# Editing a minibinder against hydrogenase maturation factor HypA

The starting design is a 65-residue minibinder that lays its third strand alongside a strand of the target, hydrogenase maturation factor HypA. Every structure and binding effect here is a prediction, as none of these binders has been made or measured.

Target sequence: MHELGVVIEVIKTVENFARKNQLTKIDTLVLQIGELSSMIPRYIQVCYPVAVDGTLLQNTKLEIEILPGNAICKDCNKVFNLIENKNQCPNCGSKDREILCGKEFMIKEIIACE

Starting binder: QKILMVHLKLEKNKNKDGKDEYKARVKIIIRRDGIVRVKFFYTKTSSEERALAFLERILEFAKRQ

Structure prediction before any mutation:
């Protein structure tokens, strides 16, 4: 599964950070995922318990923040949300658009104990 | 007792259209009463002024932690 490999790499990144900073327990990991990302939040949540088992993050809470997917219409310059408008400009009906945001996948916050 | 550490980076590159592109990153590490919070902030913009304003806003936020 594509999401499992990505989650494993996130865990390694957080573990390396924790070792460098002498952190003993990671309480919470917050990810930001754009709604246009190829990473599906539900699949990330399913993979997470399996991926963290036996790692420093075994008891770490996972939180996911979903970021909006916005585009600009190339025909009328209206800025609109792609998901809400089913990939079509609500002003002129055009499907010719440029994506401005919504493809993010990143660590937002780590909460830990020393 | 509170310890605050801030790491920031600003990069200037060319985007696919040959225009200036600025990527700004901030990492804030807050240690208080045995708890560590690490917050990551990122922006990408064609405007140097907006990138610098972003960094200043995050630094202001950090001062209030």
């Amino acid at each position: 599964m594509h999401e499992l490999g990505v989650v494993i790499e996130v865990i390694k990144t957080v573990e390396n950070f924790a070792r460098k900073n002498q952190l003993t327990k990671i309480d919470t990991l917050v990810l930001q995922i754009g709604e246009l990302s190829s990473m599906i939040p539900r699949y990330i949540q399913v993979c997470y318990p399996v991926a963290v088992d036996g790692t420093l993050l075994q008891n770490t809470k996972l939180e996911i923040e979903i970021l909006p997917g916005n585009a600009i219409c190339k025909d009328c310059n209206k800025v609109f949300n792609l998901i809400e408008n089913k990939n079509q400009c609500p002003n002129c009906g055009s499907k010719d658009r440029e994506i401005l945001c919504g493809k993010e996948f990143m660590i937002k916050e780590i909460i830990a104990c020393e | 007792q509170k310890i605050l550490m801030v790491h920031l980076k600003l990069e200037k590159n060319k985007n696919k259209d040959g225009k200036d592109e600025y990527k700004a990153r901030v990492k804030i590490i807050i240690r208080r009463d045995g708890i560590v919070r690490v917050k990551f902030f990122y922006t990408k913009t064609s405007s140097e002024e907006r990138a610098l304003a972003f960094l200043e806003r995050i630094l202001e936020f950090a001062k209030r932690q």

Backbone hydrogen bonds pair binder F40, V38, V36 and G34 with target K108, I110, A112 and E114, respectively. Binder V36, V38 and F40 also meet hydrophobic target side chains, while binder R31 and R37 form salt bridges. Each mutant is built on the running best, initially this design, and compared with it. Edits always name binder residues.

## Mutant 1: K27→R/I35→E/K39→N

Binder K27, on strand 2, grazes target F17. On strand 3, I35 brushes target I111, A112 and C113, and K39 rests against target E109. What do arginine, glutamate and asparagine do here?

Result: Computed binding goes down sharply, and no reliable bound arrangement emerges. Losing a positive charge and adding a negative one may suit this acidic stretch of target poorly, though the edits cannot be separated.

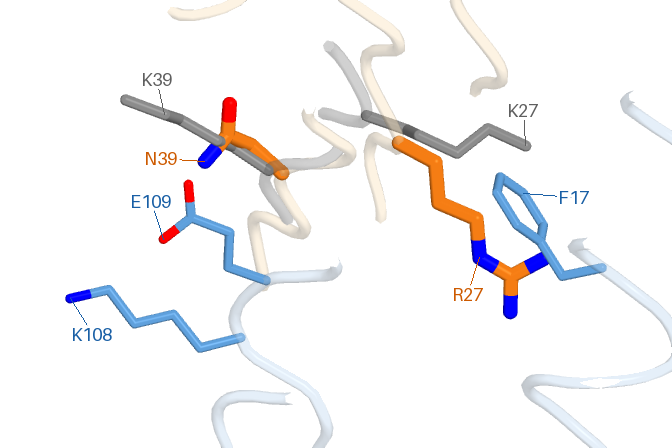
K39→N and K27→R near target F17, K108 and E109, with old side chains gray, new ones orange and target residues blue. Only one of the repeated predictions is pictured each time, with dashes for its possible hydrogen bonds; the text counts only contacts that most of the models share.

## Mutant 2: E11→T/I35→R

Binder E11, on strand 1, has no lasting target contact, and I35 touches the target only lightly. How do threonine and a long, positive arginine fare?

Result: This is a much poorer predicted binder. R35 forms a salt bridge with target D27 and lies against target I111, but binder G34 loses its backbone hydrogen bond to target E114. The new bridge may come at the expense of strand pairing.

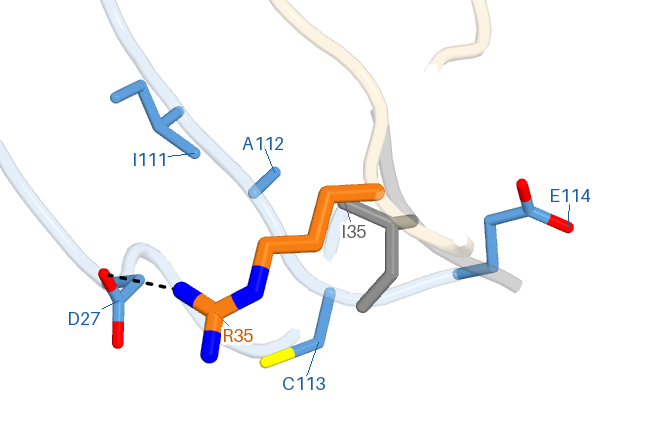
I35→R with target D27, I111, A112, C113 and E114.

## Mutant 3: R31→Y/I35→T

Binder R31, on strand 2, lies against target E114 and forms a salt bridge with it, while I35 skims target I111 through C113. Can tyrosine and threonine stand in?

Result: Predicted affinity decreases greatly, and the binder's placement becomes uncertain. Tyrosine cannot supply the charge for the salt bridge, a plausible cause, although the more polar residue at 35 may contribute.

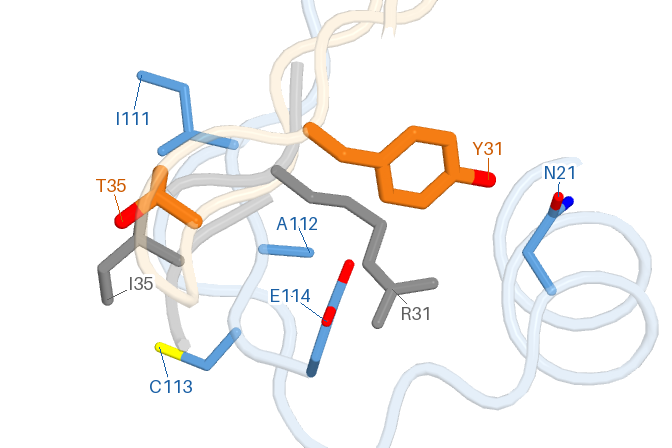
R31→Y and I35→T with target N21, I111, A112, C113 and E114.

## Mutant 4: R31→M/F40→L

Binder R31 pairs with target E114, and F40, on strand 3, presses against target I107, K108 and I110. What happens with methionine and leucine?

Result: Computed binding falls steeply, leaving no dependable model of the complex. Removing a charge pair and shrinking a hydrophobic contact could weaken both ends of the interface at once.

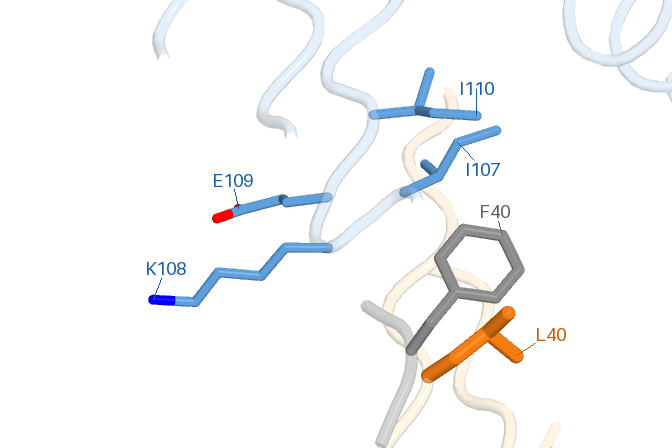
F40→L overlaid on the earlier design's pose, with target I107, K108, E109 and I110.

## Mutant 5: N13→G/K39→R

Binder N13, on strand 1, makes no regular target contact, and K39 leans on target E109. What follows from glycine at 13 and a different positive residue at 39?

Result: Predicted affinity increases, and this becomes the running best. R39 lies against both target K108 and E109, and binder K27 now settles onto target F17. The broader contact may outweigh the like charge of K108, though G13 could also matter.

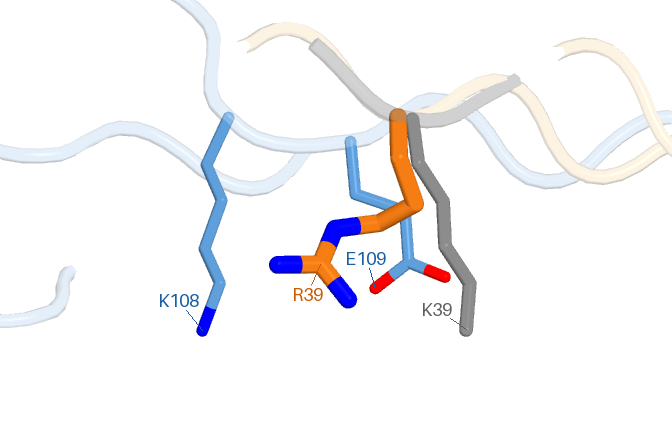
K39→R with target K108 and E109.

## Mutant 6: D17→N/K27→M

Binder D17 sits in a loop without consistent target contact, while K27 rests on target F17. What if both lose their charge?

Result: The mutant is a better predicted binder and takes over as the running best. M27 keeps the contact with target F17, and binder N17 makes none. Methionine is probably a better neighbor for an aromatic ring here, but its effect is not isolated.

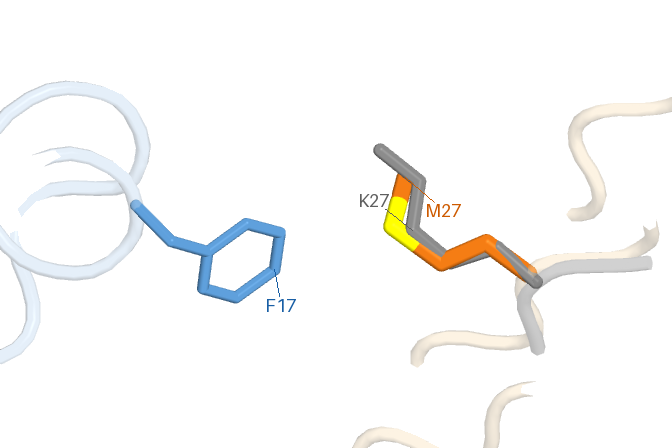
K27→M with target F17.

## Mutant 7: K19→R/E48→K

Neither binder K19, on strand 2, nor E48, in the helix, holds a target contact. Does a conservative swap combined with a charge reversal matter?

Result: Computed binding goes down a long way. Neither new residue engages the target, so the contacts do not explain the loss.

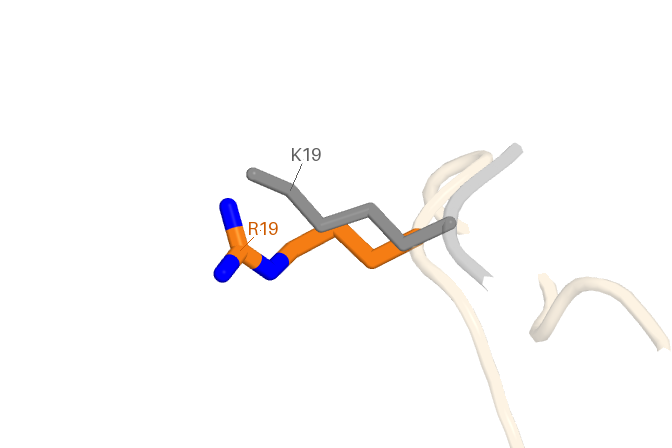
K19→R, with no target residue close enough to draw.

## Mutant 8: E11→T/R39→V/Y42→E

Binder E11 has no target partner, R39 meets target K108 and E109, and Y42, on strand 3, lies on target M106. How do threonine, valine and glutamate compare?

Result: Predicted affinity decreases substantially. V39 retains only target E109, and E42 loses target M106, although binder F40 gains a hydrogen bond involving backbone with target K108. Glutamate is probably a poor partner for methionine, but E11→T, also in mutant 2, could share responsibility.

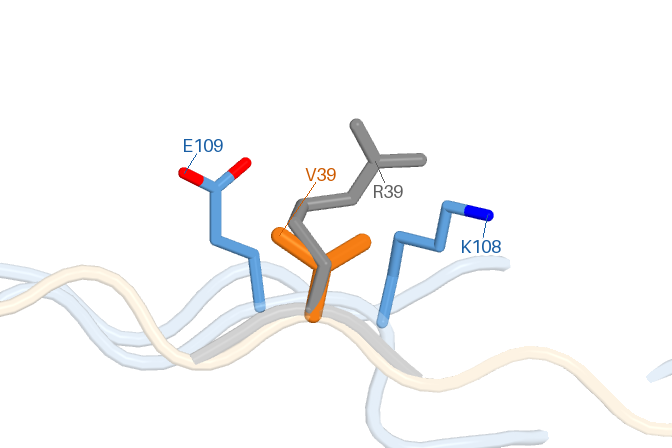
R39→V with target K108 and E109.

## Mutant 9: I28→V/R39→V

Binder I28, on strand 2, does not engage the target, whereas R39 spans target K108 and E109. What does valine at both positions do?

Result: It makes a poorer predicted binder. V39 still reaches both target residues, but binder R37 no longer rests on target I111, nor binder F40 on target K108. The packing along the strand may have loosened.

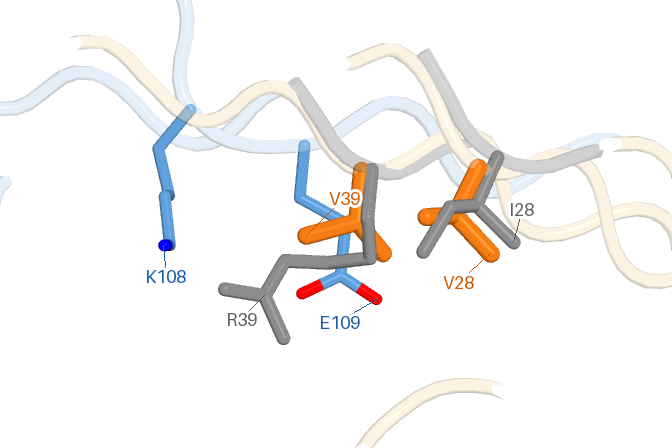
R39→V and I28→V with target K108 and E109.

## Mutant 10: I28→V/E49→D/K63→R

Binder I28 and the helix residues E49 and K63 all lack steady target contacts. What comes of replacing each with a close chemical relative?

Result: Computed binding is essentially unchanged, and mutant 6 remains the running best. None of the new residues engages the target. Since I28→V is tolerated here, R39→V is the likelier source of the loss in mutant 9.

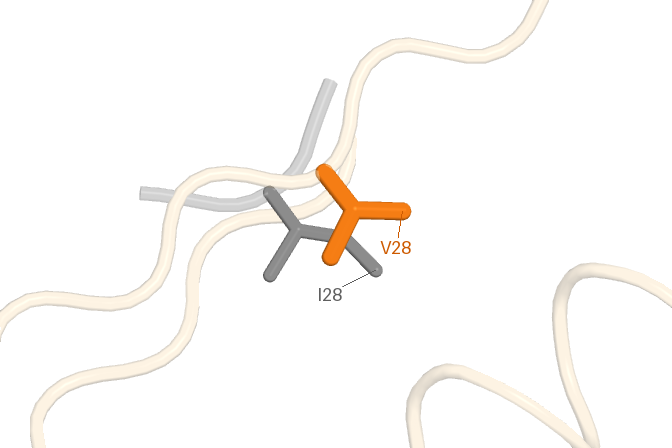
I28→V, with no target residue within drawing range.

## Mutant 11: I29→Y/V38→M

Binder I29, on strand 2, grazes target F17 and N21. V38 rests on target F17 and pairs its backbone with target I110. How do larger side chains fare?

Result: Predicted affinity decreases. Y29 meets target N21 and M38 keeps valine's contacts, but binder M27 loses target F17 and binder V36 loses target E114. The added bulk may push neighboring residues off the target.

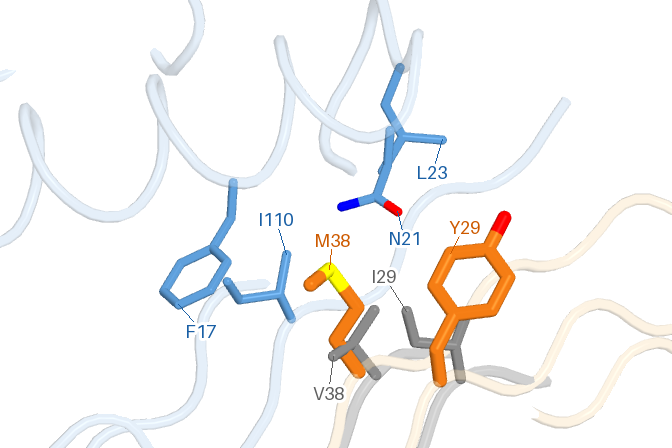
V38→M and I29→Y with target F17, N21, L23 and I110.

## Mutant 12: M5→E/R39→W/Y42→F

Binder M5, on strand 1, has no target partner. R39 touches target E109 and the like-charged K108, and Y42 touches target M106. What do glutamate, tryptophan and phenylalanine bring?

Result: Computed binding goes up, giving a new running best. W39 lies against target E109 and F42 keeps target M106, while binder F40 loses its packing against target K108. Relief of charge repulsion with a broad side chain at 39, or a less polar ring at 42, may help, but no single edit can be credited.

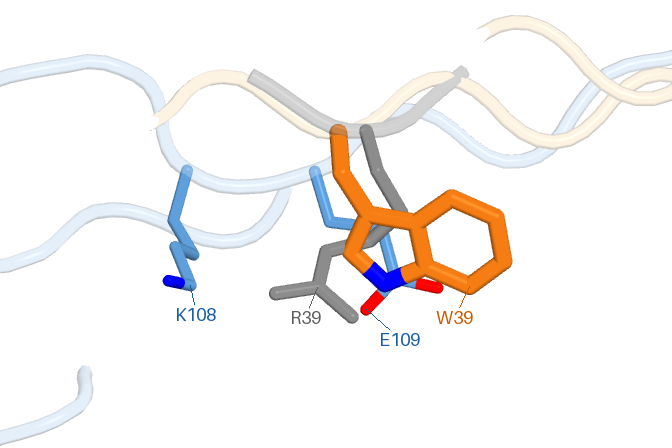
R39→W with target K108 and E109.

## Mutant 13: W39→V/R57→E/L59→E

Binder W39 sits against target E109, while helix residues R57 and L59 have no steady target contact. What is the effect of valine plus two glutamates?

Result: The design is a far poorer predicted binder, even though V39 keeps target E109 and binder V36 gains target A112. These contacts do not account for the drop. The added negative charge, or the loss of a leucine that may support the fold, could be responsible.

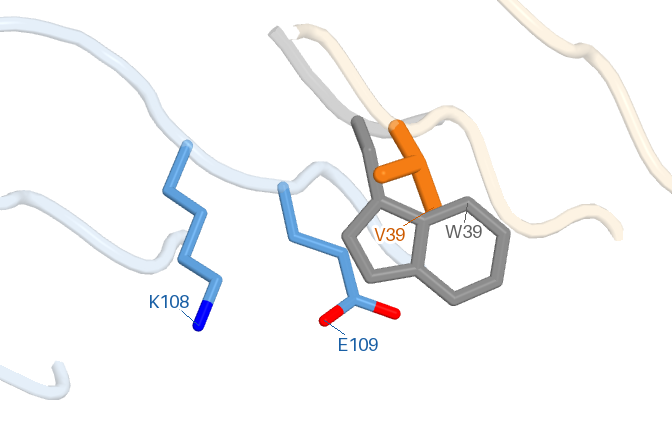
W39→V with target K108 and E109.

## Mutant 14: W39→V/L55→M/F61→W

Binder W39 again gives up its place on target E109, now alongside changes at L55 and F61, helix residues without target partners. What happens when all the replacements are hydrophobic?

Result: Predicted affinity holds about level, and mutant 12 stays the running best. V39 touches target E109, and binder F40 gains a hydrogen bond involving backbone with target K108. Binder R37 loses target I111, and binder F42 loses target M106. Valine can evidently serve at 39 in this setting, which points toward the helix glutamates in mutant 13.

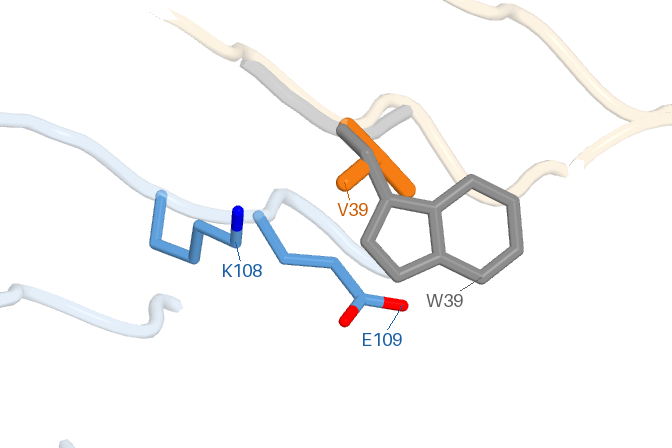
W39→V beside target K108 and E109.

## Mutant 15: R37→N/F40→Y

Binder R37, on strand 3, forms a salt bridge with target E109 and lies over target I111. F40 now nestles among target F17, I107 and I110. Can asparagine and tyrosine fill these roles?

Result: Computed binding goes down drastically, with no trustworthy bound position. Asparagine cannot form the salt bridge, and tyrosine brings a hydroxyl to a hydrophobic patch. Either could be costly.

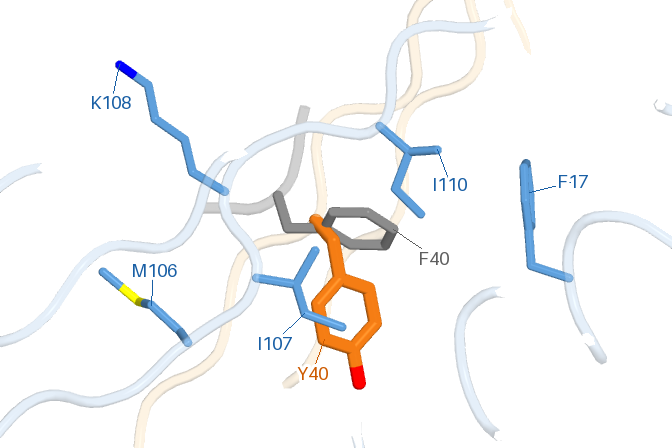
F40→Y with target F17, M106, I107, K108 and I110.

## Mutant 16: F41→M/F42→M

On strand 3, binder F41 rests against target K108 and F42 against target M106. How do flexible methionines compare with the rings?

Result: Predicted affinity decreases by a wide margin. M42 still meets target M106, but M41 loses target K108. Flat, rigid rings may support this end of the strand better, though the edits are not tested separately.

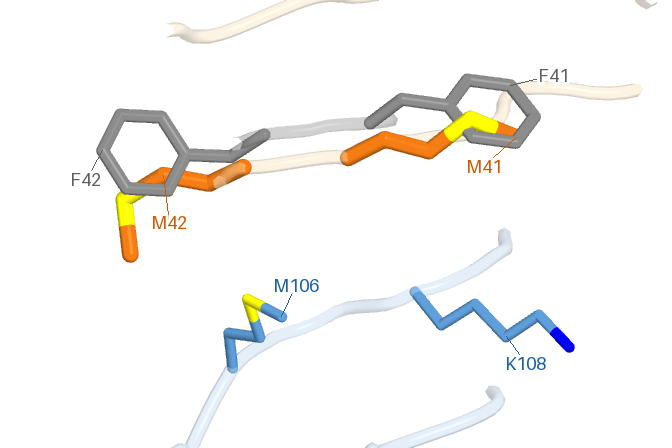
F42→M and F41→M with target M106 and K108.

## Mutant 17: R37→K/F40→L

Binder R37 contacts target E109 and I111, and F40 contacts target F17, I107 and I110. Is it enough to keep one positive and the other hydrophobic?

Result: This is a much poorer predicted binder. K37 keeps target I111 but loses the salt bridge. L40 keeps target I107 and its backbone bond but loses target F17 and I110, which binder I29 and V38 pick up, respectively. Binder F42 also loses target M106. Arginine's reach and phenylalanine's size may both matter.

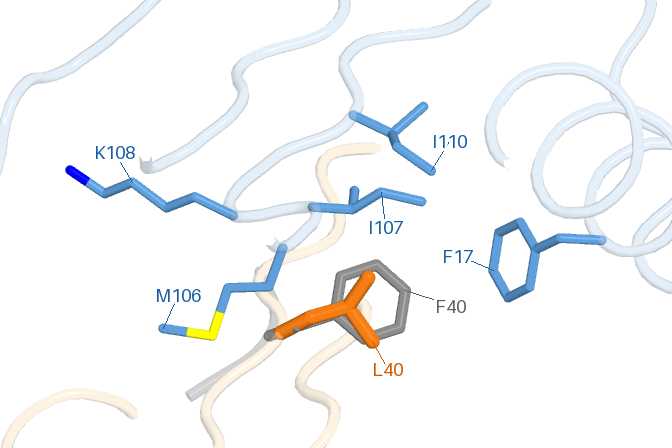
F40→L with target F17, M106, I107, K108 and I110.

## Mutant 18: T43→F/E60→A

Binder T43, on strand 3, and E60, in the helix, have no persistent target contacts. What do two nonpolar replacements do?

Result: Computed binding goes down. Neither phenylalanine nor alanine finds a target partner, and the contacts offer no explanation.

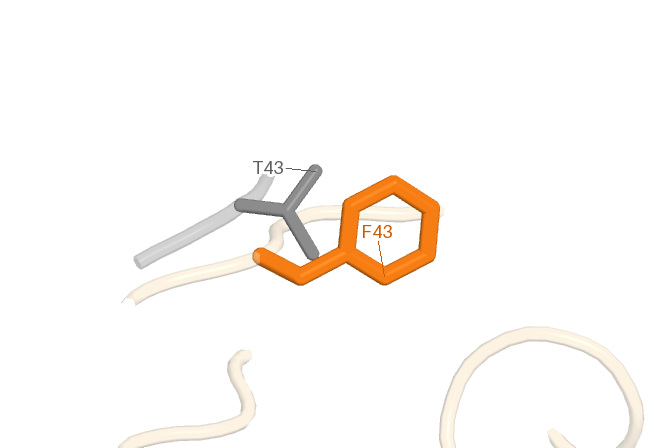
T43→F, with no target residue near enough to show.

## What HypA wants from a binder

The best design overall is mutant 12, a far better predicted binder than the start, with a confidently modelled interface. It carries M5→E/N13→G/D17→N/K27→M/K39→W/Y42→F.

Final binder: QKILEVHLKLEKGKNKNGKDEYKARVMIIIRRDGIVRVWFFFTKTSSEERALAFLERILEFAKRQ

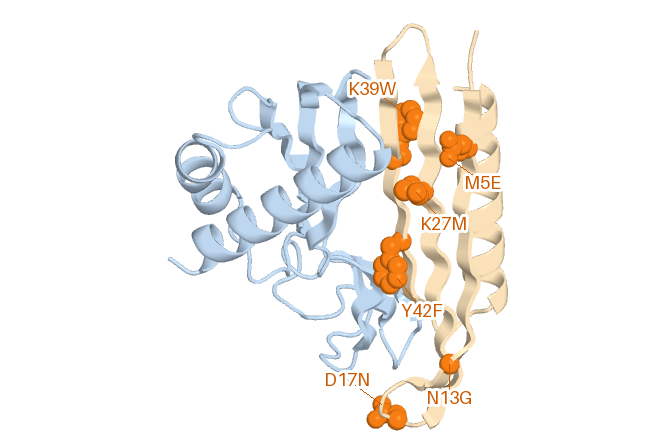
The whole final complex, with the target pale blue, the binder pale orange and side chains that differ from the start as orange spheres.

The predictions favor a binder strand whose backbone pairs with target K108 through E114, using binder positions 34, 36, 38 and 40. Its hydrophobic side chains should fit closely: valine at 36 against target L23, valine at 38 and methionine at 27 against target F17, and phenylalanine at 40 among target F17, I107 and I110.

They also favor arginines at binder 31 and 37 for target E114 and E109, and phenylalanines at 41 and 42 for target K108 and M106. Binder position 39 is more adaptable: the best design uses tryptophan, and valine holds level in one setting.

Because every edit comes in combination, the cautions are inferences. The predictions argue against losing either salt bridge, shrinking binder F40 or adding a hydroxyl to it, crowding positions 29 and 38, making 35 polar or charged, and placing glutamate at 42. Charge changes in the binder's helix also call for care, since computed binding can fall sharply even when the edited residues make no steady contact with HypA.